The target, a flowering-plant trigger factor C-terminal domain-containing protein, or possibly one domain of it: MDDSLAGKLLPGCTTMDEVRERILERCKEVEKTAIEQATDNAILDQLAKMIEVDVPRALFQEQGQQLYGAKLLQLQAERKLDKDQLASLSSQRSVQAYLEDERENITRIIKQMLAVGEIFKSENLQYSTEQLIKEVENSVAEFKQYNQDYDEDNIKQKVQDVLEAAKVLEWLKENCTVEYIRQ

The starting design, a 66-residue minibinder: SDVVRVRLPGADEPEVAPVAGSGSVRRSLEAAEAALDIIDNFSDDESMEDMAARLSAAIQRFLTSR

Computed backbone of the complex, before any changes:
Amino acid sequence: MDDSLAGKLLPGCTTMDEVRERILERCKEVEKTAIEQATDNAILDQLAKMIEVDVPRALFQEQGQQLYGAKLLQLQAERKLDKDQLASLSSQRSVQAYLEDERENITRIIKQMLAVGEIFKSENLQYSTEQLIKEVENSVAEFKQYNQDYDEDNIKQKVQDVLEAAKVLEWLKENCTVEYIRQ
Amino acid sequence: SDVVRVRLPGADEPEVAPVAGSGSVRRSLEAAEAALDIIDNFSDDESMEDMAARLSAAIQRFLTSR
Repeated sequence: MDDSLAGKLLPGCTTMDEVRERILERCKEVEKTAIEQATDNAILDQLAKMIEVDVPRALFQEQGQQLYGAKLLQLQAERKLDKDQLASLSSQRSVQAYLEDERENITRIIKQMLAVGEIFKSENLQYSTEQLIKEVENSVAEFKQYNQDYDEDNIKQKVQDVLEAAKVLEWLKENCTVEYIRQ
Repeated sequence: SDVVRVRLPGADEPEVAPVAGSGSVRRSLEAAEAALDIIDNFSDDESMEDMAARLSAAIQRFLTSR
């Protein structure tokens, strides 16, 4: 194996063994991230099944509208919607169709949010104010990048919800059993 | 595809979730190992510059992808 190639393949490497180690390390990072996301999803789905409450109609409509709006913004950022399509999909008829088509999914997400919020409060969990500021700045920058209207107070609330959920998931993972099943 | 199985304290049954992109991750790992095996078995008679060009582009794409 010719170590003189290492720097050409990956700047900063001096031996081919370093190139191999860097590739393997990246593979492990990608796999770890995917497993952690699946673990988070499984935890959230289990939490939603443990909640036996009726979701108020107003909360359902508010959260469903926010989910639909976020979906439209994502499609716009991916350049899969033009102005005419966005206007058509923003109609009350389109919103209501989404709420009915996604009723079960929206209800599940609301139950997850309620469970996360209760655990965050009852376990006296905290997140970093510094991280909140940083993530709000990152989110605002993203809206500006895609020339999308935004409300910074709304962004702050969304970021707080995300950080809150992250702390709850971190705490729950310390107390759950997890099995990765390779197929 | 690969899955995780999770059980919270107090849950009656475990919950199962798919590992998103697990097939793509496995294929990427296999491609990376295959590329390194080619490098490890490179002989002096082969064009080193041609080999390096093909592998450098593929390796850099792999290191920057999900």

The site had two parts. In one, binder residues 3 to 7 paired with the target strand from Thr177 to Ile181, and binder Leu8 lay against target Ile43, Gln46, Leu47 and Leu172. In the other, the binder's helices covered a largely hydrophobic surface including target Leu9, Met16, Ile23 and Cys27.

All structures were computed, and every effect on binding was a call from a predicted interface, never a measurement. Each candidate was built on the best design so far, the parent. Below, mutated residues are always the binder's, and the residues they touch are the target's.

The first candidate changed Phe62 to Leu in the second helix, where the ring had rested on Ile23. Predicted affinity improved, and this became the parent. Leucine kept Ile23 and added Arg26, while the distant binder Leu8 picked up Met50. A smaller, branched side chain probably settled more easily against this target helix.

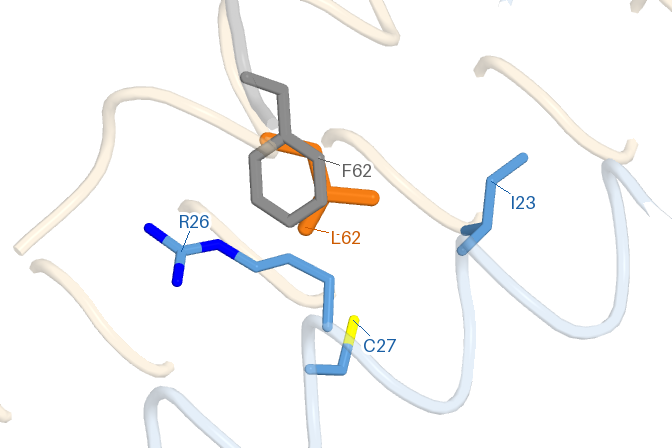
Phe62 to Leu beside target Ile23, Arg26 and Cys27, with the old side chain gray, the new one orange and the target's residues blue. These views use one predicted model apiece and draw its polar contacts as dashes; the text counts only contacts that most of the models share.

Next came Ala17 to Met and Val25 to Tyr. Ala17, on the second strand, had touched Ala42, and Val25, in the first helix, had only grazed Val30 and Ala34. Modelled recognition of the target was better, and both were carried forward. Met17 spread across Ala38, Asn41 and Ala42, and Tyr25 covered Val30, Glu31 and Ala34, although binder Leu29 and Met51 lost contacts. Small target alanines plausibly left room for larger partners, but neither mutation could be credited alone.

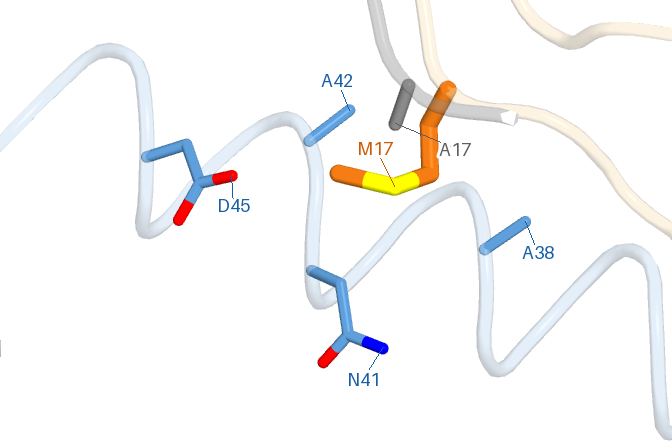
Ala17 to Met with target Ala38, Asn41, Ala42 and Asp45.

Ala32 to Leu altered a first-helix position in faint contact with Ile23 and Cys27. The prediction was a probable impairment, so the parent stayed. Leucine merely brushed Ile23, while binder Tyr25 lost Glu31, Ser28 lost Val30 and Asp2 lost its salt bridge to Arg182. The added bulk may have shifted the helix without finding a pocket.

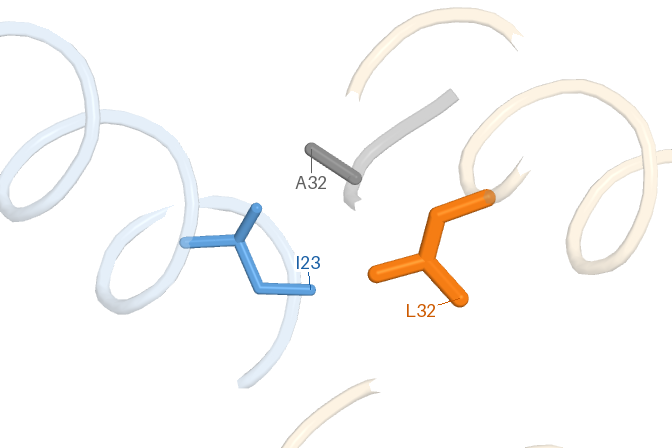
Ala32 to Leu near target Ile23, with the old binder laid onto the new pose.

Another candidate combined Pro9 to Lys, Tyr25 to Thr and Met48 to Leu. Pro9 had sat on Asn175 and Cys176, Tyr25 on Val30, Glu31 and Ala34, and Met48 had hardly reached Asp2 and Leu5. Expected affinity was neither raised nor lowered, and the parent stood. Lys9, which has the backbone NH that proline lacks, hydrogen-bonded to the Asn175 backbone. Leu48 met Leu5, but Thr25 gave up most of the tyrosine's contact, so gains and losses may have cancelled.

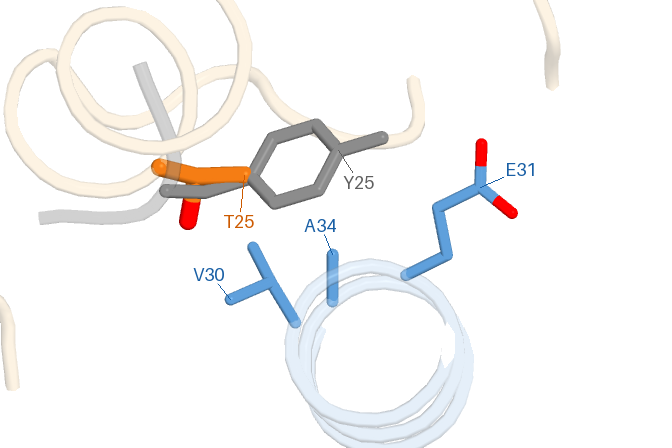
Tyr25 to Thr with target Val30, Glu31 and Ala34.

Pro9 to Tyr came with Ile39 to Phe and Asp40 to Gln. The proline had touched Asn175 and Cys176, Ile39 had lain on Met16, and Asp40 had formed a salt bridge with Arg20. Computed affinity declined, and the set was dropped. Tyr9 kept the proline's contacts and added a backbone hydrogen bond to Asn175. Phe39 traded Met16 for Leu5, while Gln40 touched Met16 and hydrogen-bonded to Arg20. The rearrangement around Met16 was a possible cause, though nothing isolated it.

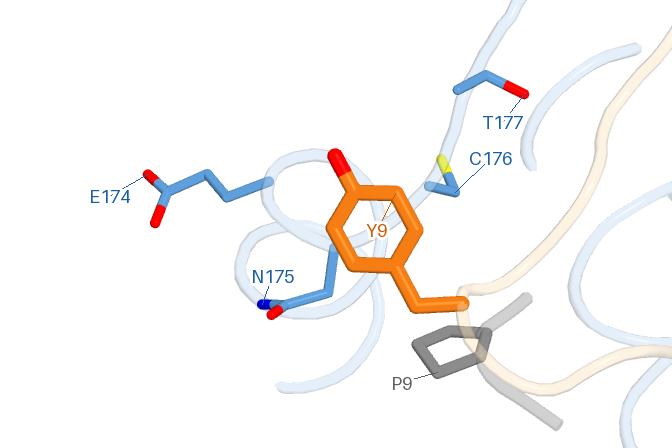
Pro9 to Tyr with target Glu174, Asn175, Cys176 and Thr177.

Ser28 to Ala, Ala32 to Gly and Ser65 to Ala each trimmed a side chain. Ser28 had touched Val30, Ala32 had skimmed Ile23 and Cys27, and Ser65 had a backbone hydrogen bond to Arg26. Predicted recognition improved, making this the new parent. Ala28 and Gly32 made only faint contact, and Ala65 kept the bond. Their neighbours did more: binder Leu29 gained Cys27 and Val30, and Tyr25 exchanged Glu31 for Thr33. Smaller residues perhaps let the helix seat better, which would fit the result with leucine at 32, but the three were never separated.

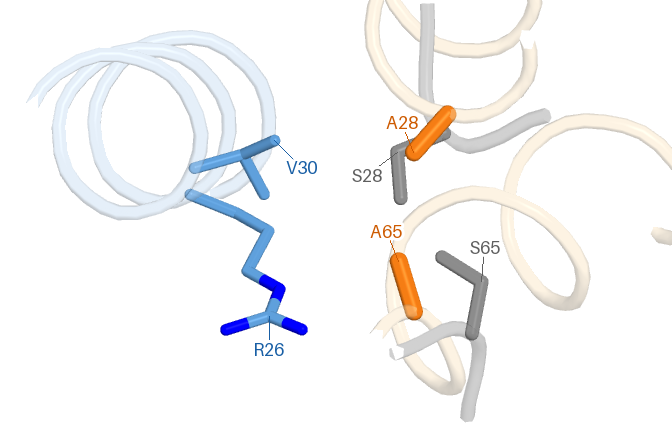
Ser65 to Ala and Ser28 to Ala with target Arg26 and Val30.

Ser22 to Asn changed a loop residue with no lasting target contact. It was a probable wash in the prediction and was not kept. Asparagine found no partner either, as might be expected of a polar swap away from the interface.

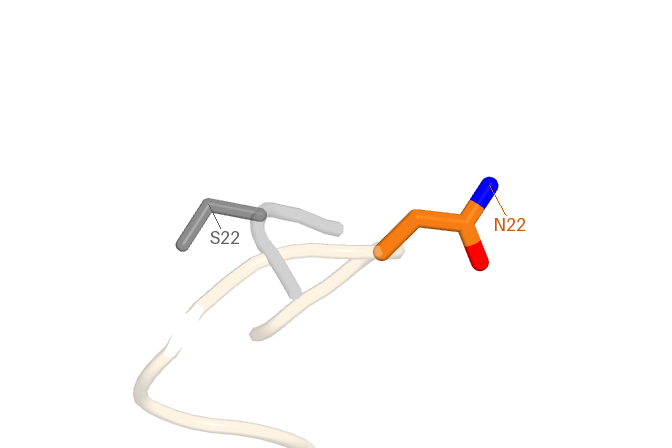
Ser22 to Asn, with the old binder laid onto the new pose and no target residue close enough to draw.

Ser1 to Gln, Val16 to Glu and Leu62 to Phe were tried together. Ser1 had a backbone hydrogen bond to Gln183, Val16 had no steady partner, and Leu62 had touched Ile23, Arg26 and Cys27, with a backbone bond to Arg26. Modelled affinity was sharply lowered, and the parent remained. Gln1 lost its bond and Glu16 stayed off the target. Phe62 kept the packing, but both it and binder Ala65 lost their bonds to Arg26, and binder Ala35 left Ile23. The first candidate made phenylalanine a natural suspect, though the other mutations could have contributed.

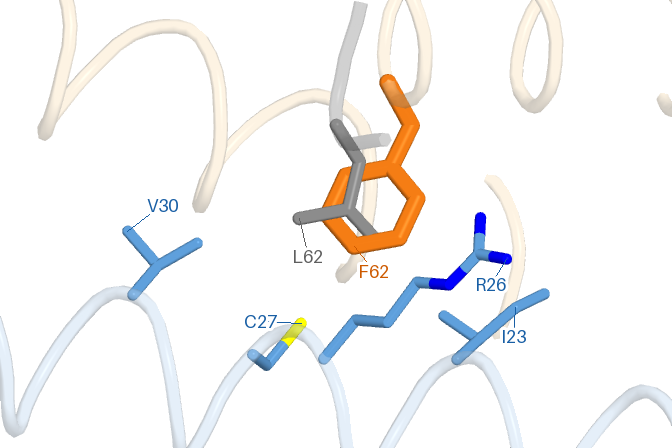
Leu62 to Phe with target Ile23, Arg26, Cys27 and Val30.

Ser22 to Asn was then paired with Phe42 to Tyr, two loop positions of which only Phe42 had a steady partner, Met1. Computed affinity did not depart from the parent's, and neither was retained. Tyr42 still lay on Met1, suggesting that the ring made the contact and the hydroxyl added little.

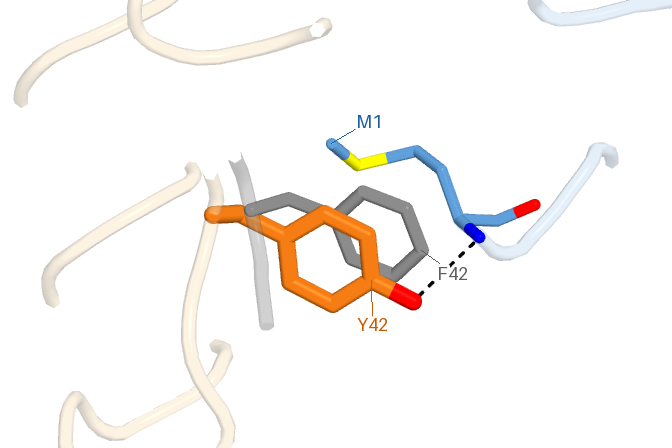
Phe42 to Tyr with target Met1.

Ser22 to Asn also appeared with Ser56 to Gly, where the second-helix serine had just brushed Leu9. Predicted recognition equalled that of the parent, which stayed. Gly56 brushed Leu9 too, so the serine side chain had apparently offered little.

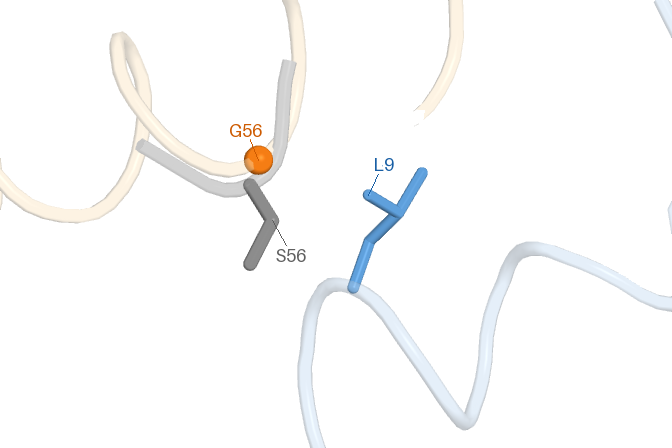
Ser56 to Gly with target Leu9.

Leu29 to Val and Ala35 to Met both fell in the first helix. Leu29 had spanned Cys27, Val30 and Glu31, and Ala35 had rested on Ile23. The model indicated a severe impairment, and the pair was discarded. Neither new residue held a steady contact, and binder Tyr25 lost Thr33 while Leu36 lost Leu24. Valine is shorter and less suited to helices, and methionine may have been too large for alanine's place. Either could have unseated the helix.

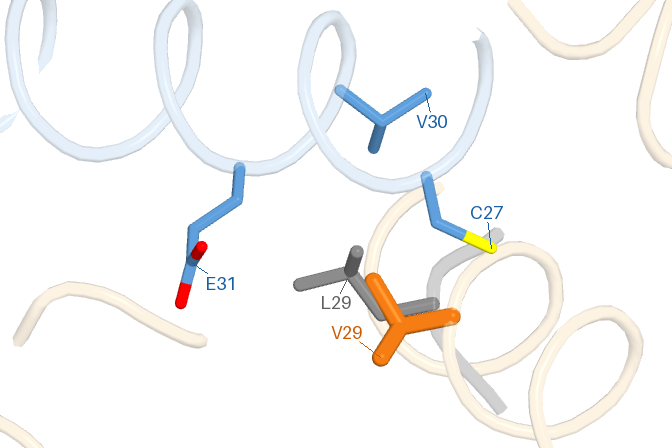
Leu29 to Val with target Cys27, Val30 and Glu31.

Ser24 to Glu put a charge at a first-helix position that had no regular partner. Expected affinity was unchanged, as was the parent. Glutamate also stayed clear of the target, presumably facing solvent.

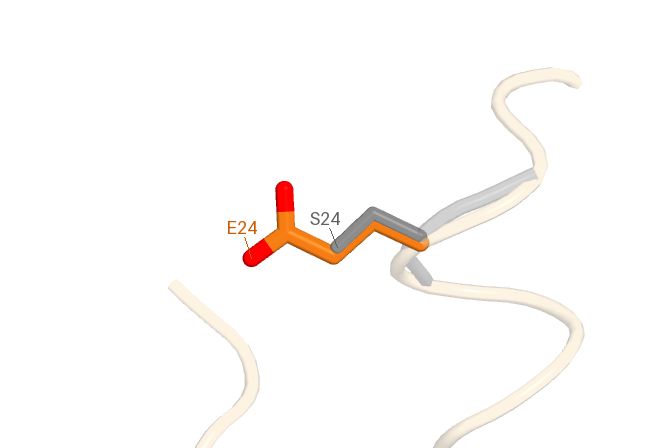
Ser24 to Glu, with no target residue near enough to show.

Ile59 to Pro replaced a second-helix residue that had bridged Leu9, Leu10 and Ile23. Predicted affinity fell steeply, and the mutation was dropped. Proline held only Leu10, and binder Ala35 lost Ile23 as well. The change removed a hydrophobic anchor and probably distorted the helix, since proline cannot donate a backbone hydrogen bond.

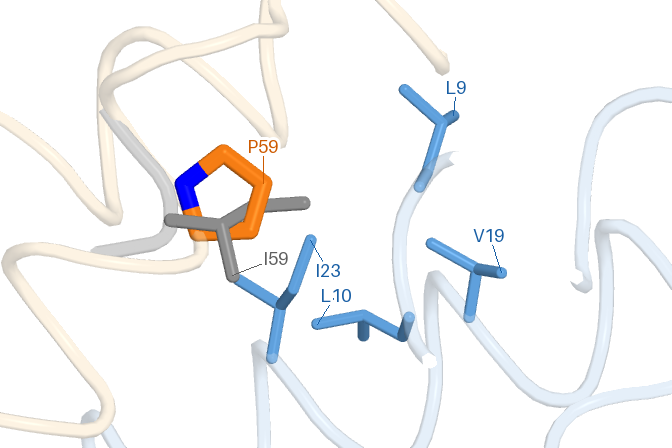
Ile59 to Pro with target Leu9, Leu10, Val19 and Ile23.

Glu13 to Gln was combined with Asp40 to Glu. Glu13 had a backbone hydrogen bond to Gln46, and Asp40 its salt bridge to Arg20. Modelled recognition matched the parent's, so neither was adopted. Gln13 kept the bond, which needed no particular side chain. Glu40 lost the salt bridge and binder Leu36 also left Arg20, suggesting that this arginine was not an essential partner.

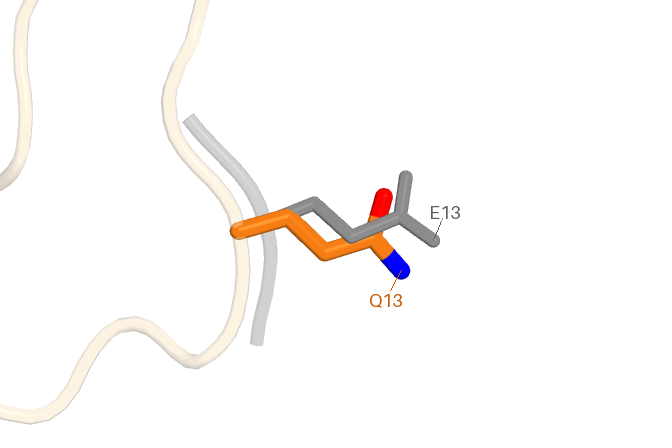
Glu13 to Gln, with no target residue within drawing distance.

Phe42 to Tyr, Met51 to Phe and Ser56 to Gly formed another candidate. Phe42 and Met51 had both touched Met1, and Ser56 had grazed Leu9. The computed result was a probable wash, leaving the parent in place. Tyr42 and Gly56 kept those contacts, and Phe51 reached Met1, Leu5 and Met16. Binder Ile39 meanwhile traded Met16 for Met1 and Arg20, so packing may simply have been redistributed.

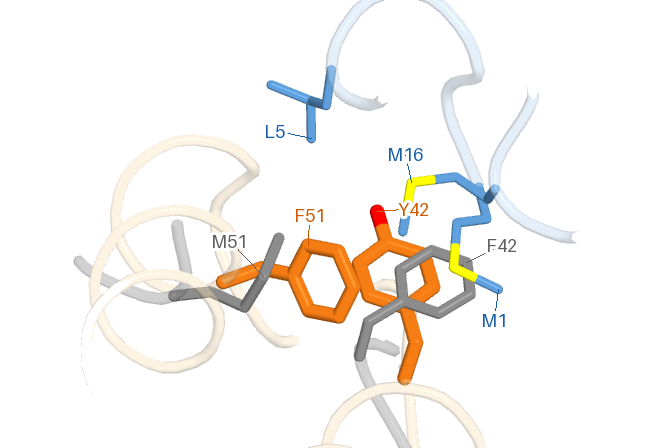
Met51 to Phe and Phe42 to Tyr with target Met1, Leu5 and Met16.

Val16 to Thr changed a second-strand residue without a steady target contact. Predicted affinity neither rose nor fell, and valine stayed. Threonine also made no contact, and its similar branched shape likely suited the strand equally well.

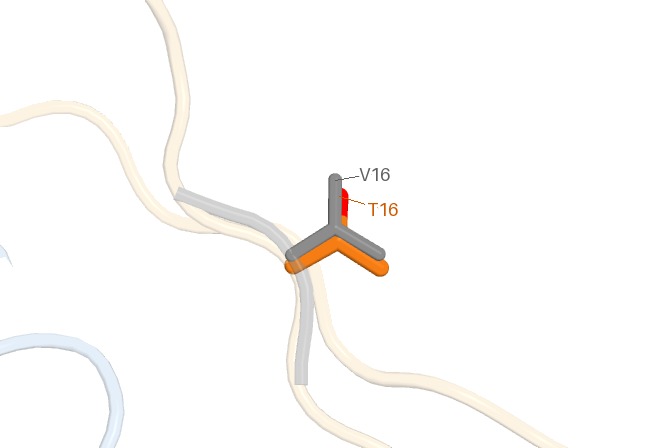
Val16 to Thr, with no target residue close enough to appear.

Leu8 to Ile altered the loop residue lodged among Ile43, Gln46, Leu47, Met50, Leu172 and Cys176. Expected affinity stayed level, and leucine was retained. Isoleucine lost Leu172 but kept the rest, including a backbone hydrogen bond to Gln46. The pocket seemed to accept either shape.

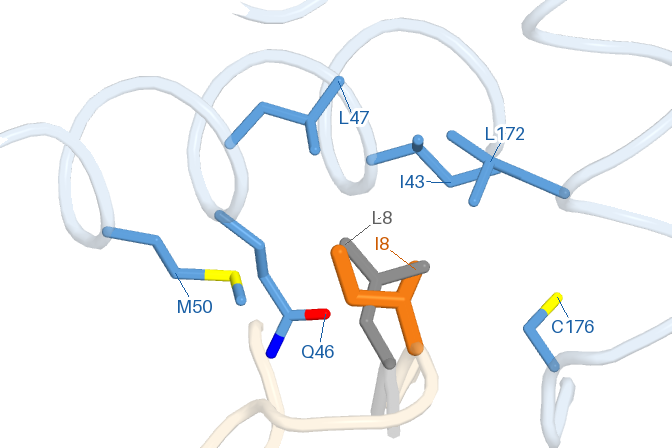
Leu8 to Ile with target Ile43, Gln46, Leu47, Met50, Leu172 and Cys176.

The best design carried Ala17 to Met, Val25 to Tyr, Ser28 to Ala, Ala32 to Gly, Phe62 to Leu and Ser65 to Ala. It had a confidently modelled interface and was predicted to bind far better than the start.

Its sequence was: SDVVRVRLPGADEPEVMPVAGSGSYRRALEAGEAALDIIDNFSDDESMEDMAARLSAAIQRLLTAR

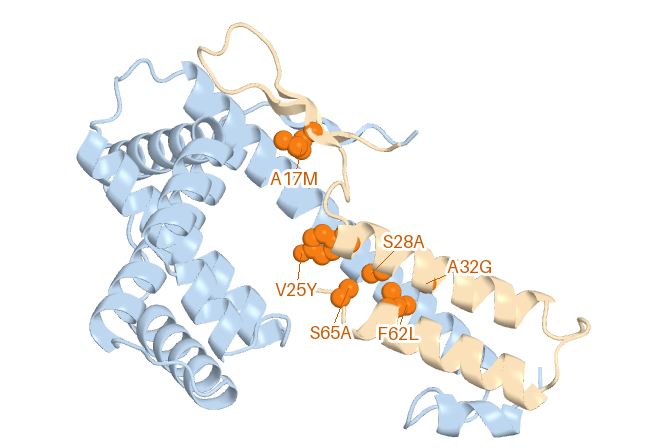
The whole final complex, with the target pale blue, the binder pale orange and side chains that differ from the start as orange spheres.

Overall, the predictions favored close hydrophobic packing along the target helix bearing Ile23, Arg26 and Cys27. On the binder, that meant isoleucine at 59, leucine at 62 and a small residue at 32. Leu29 and Ala35 also appeared important, though they were only changed together. Met17 and Tyr25 were favored as a pair over the alanine-rich surface from target Ala34 to Ala42. At the other part of the site, the best design kept the strand pairing with target Thr177 to Ile181, which was never directly tested, and a branched hydrophobic residue at binder position 8.

Conservative or polar swaps at binder positions 13, 16, 22, 24 and 42 brought no predicted gain. The changes to avoid, on these predictions, were proline at 59, leucine at 32 and probably phenylalanine at 62, along with shortening Leu29 while enlarging Ala35.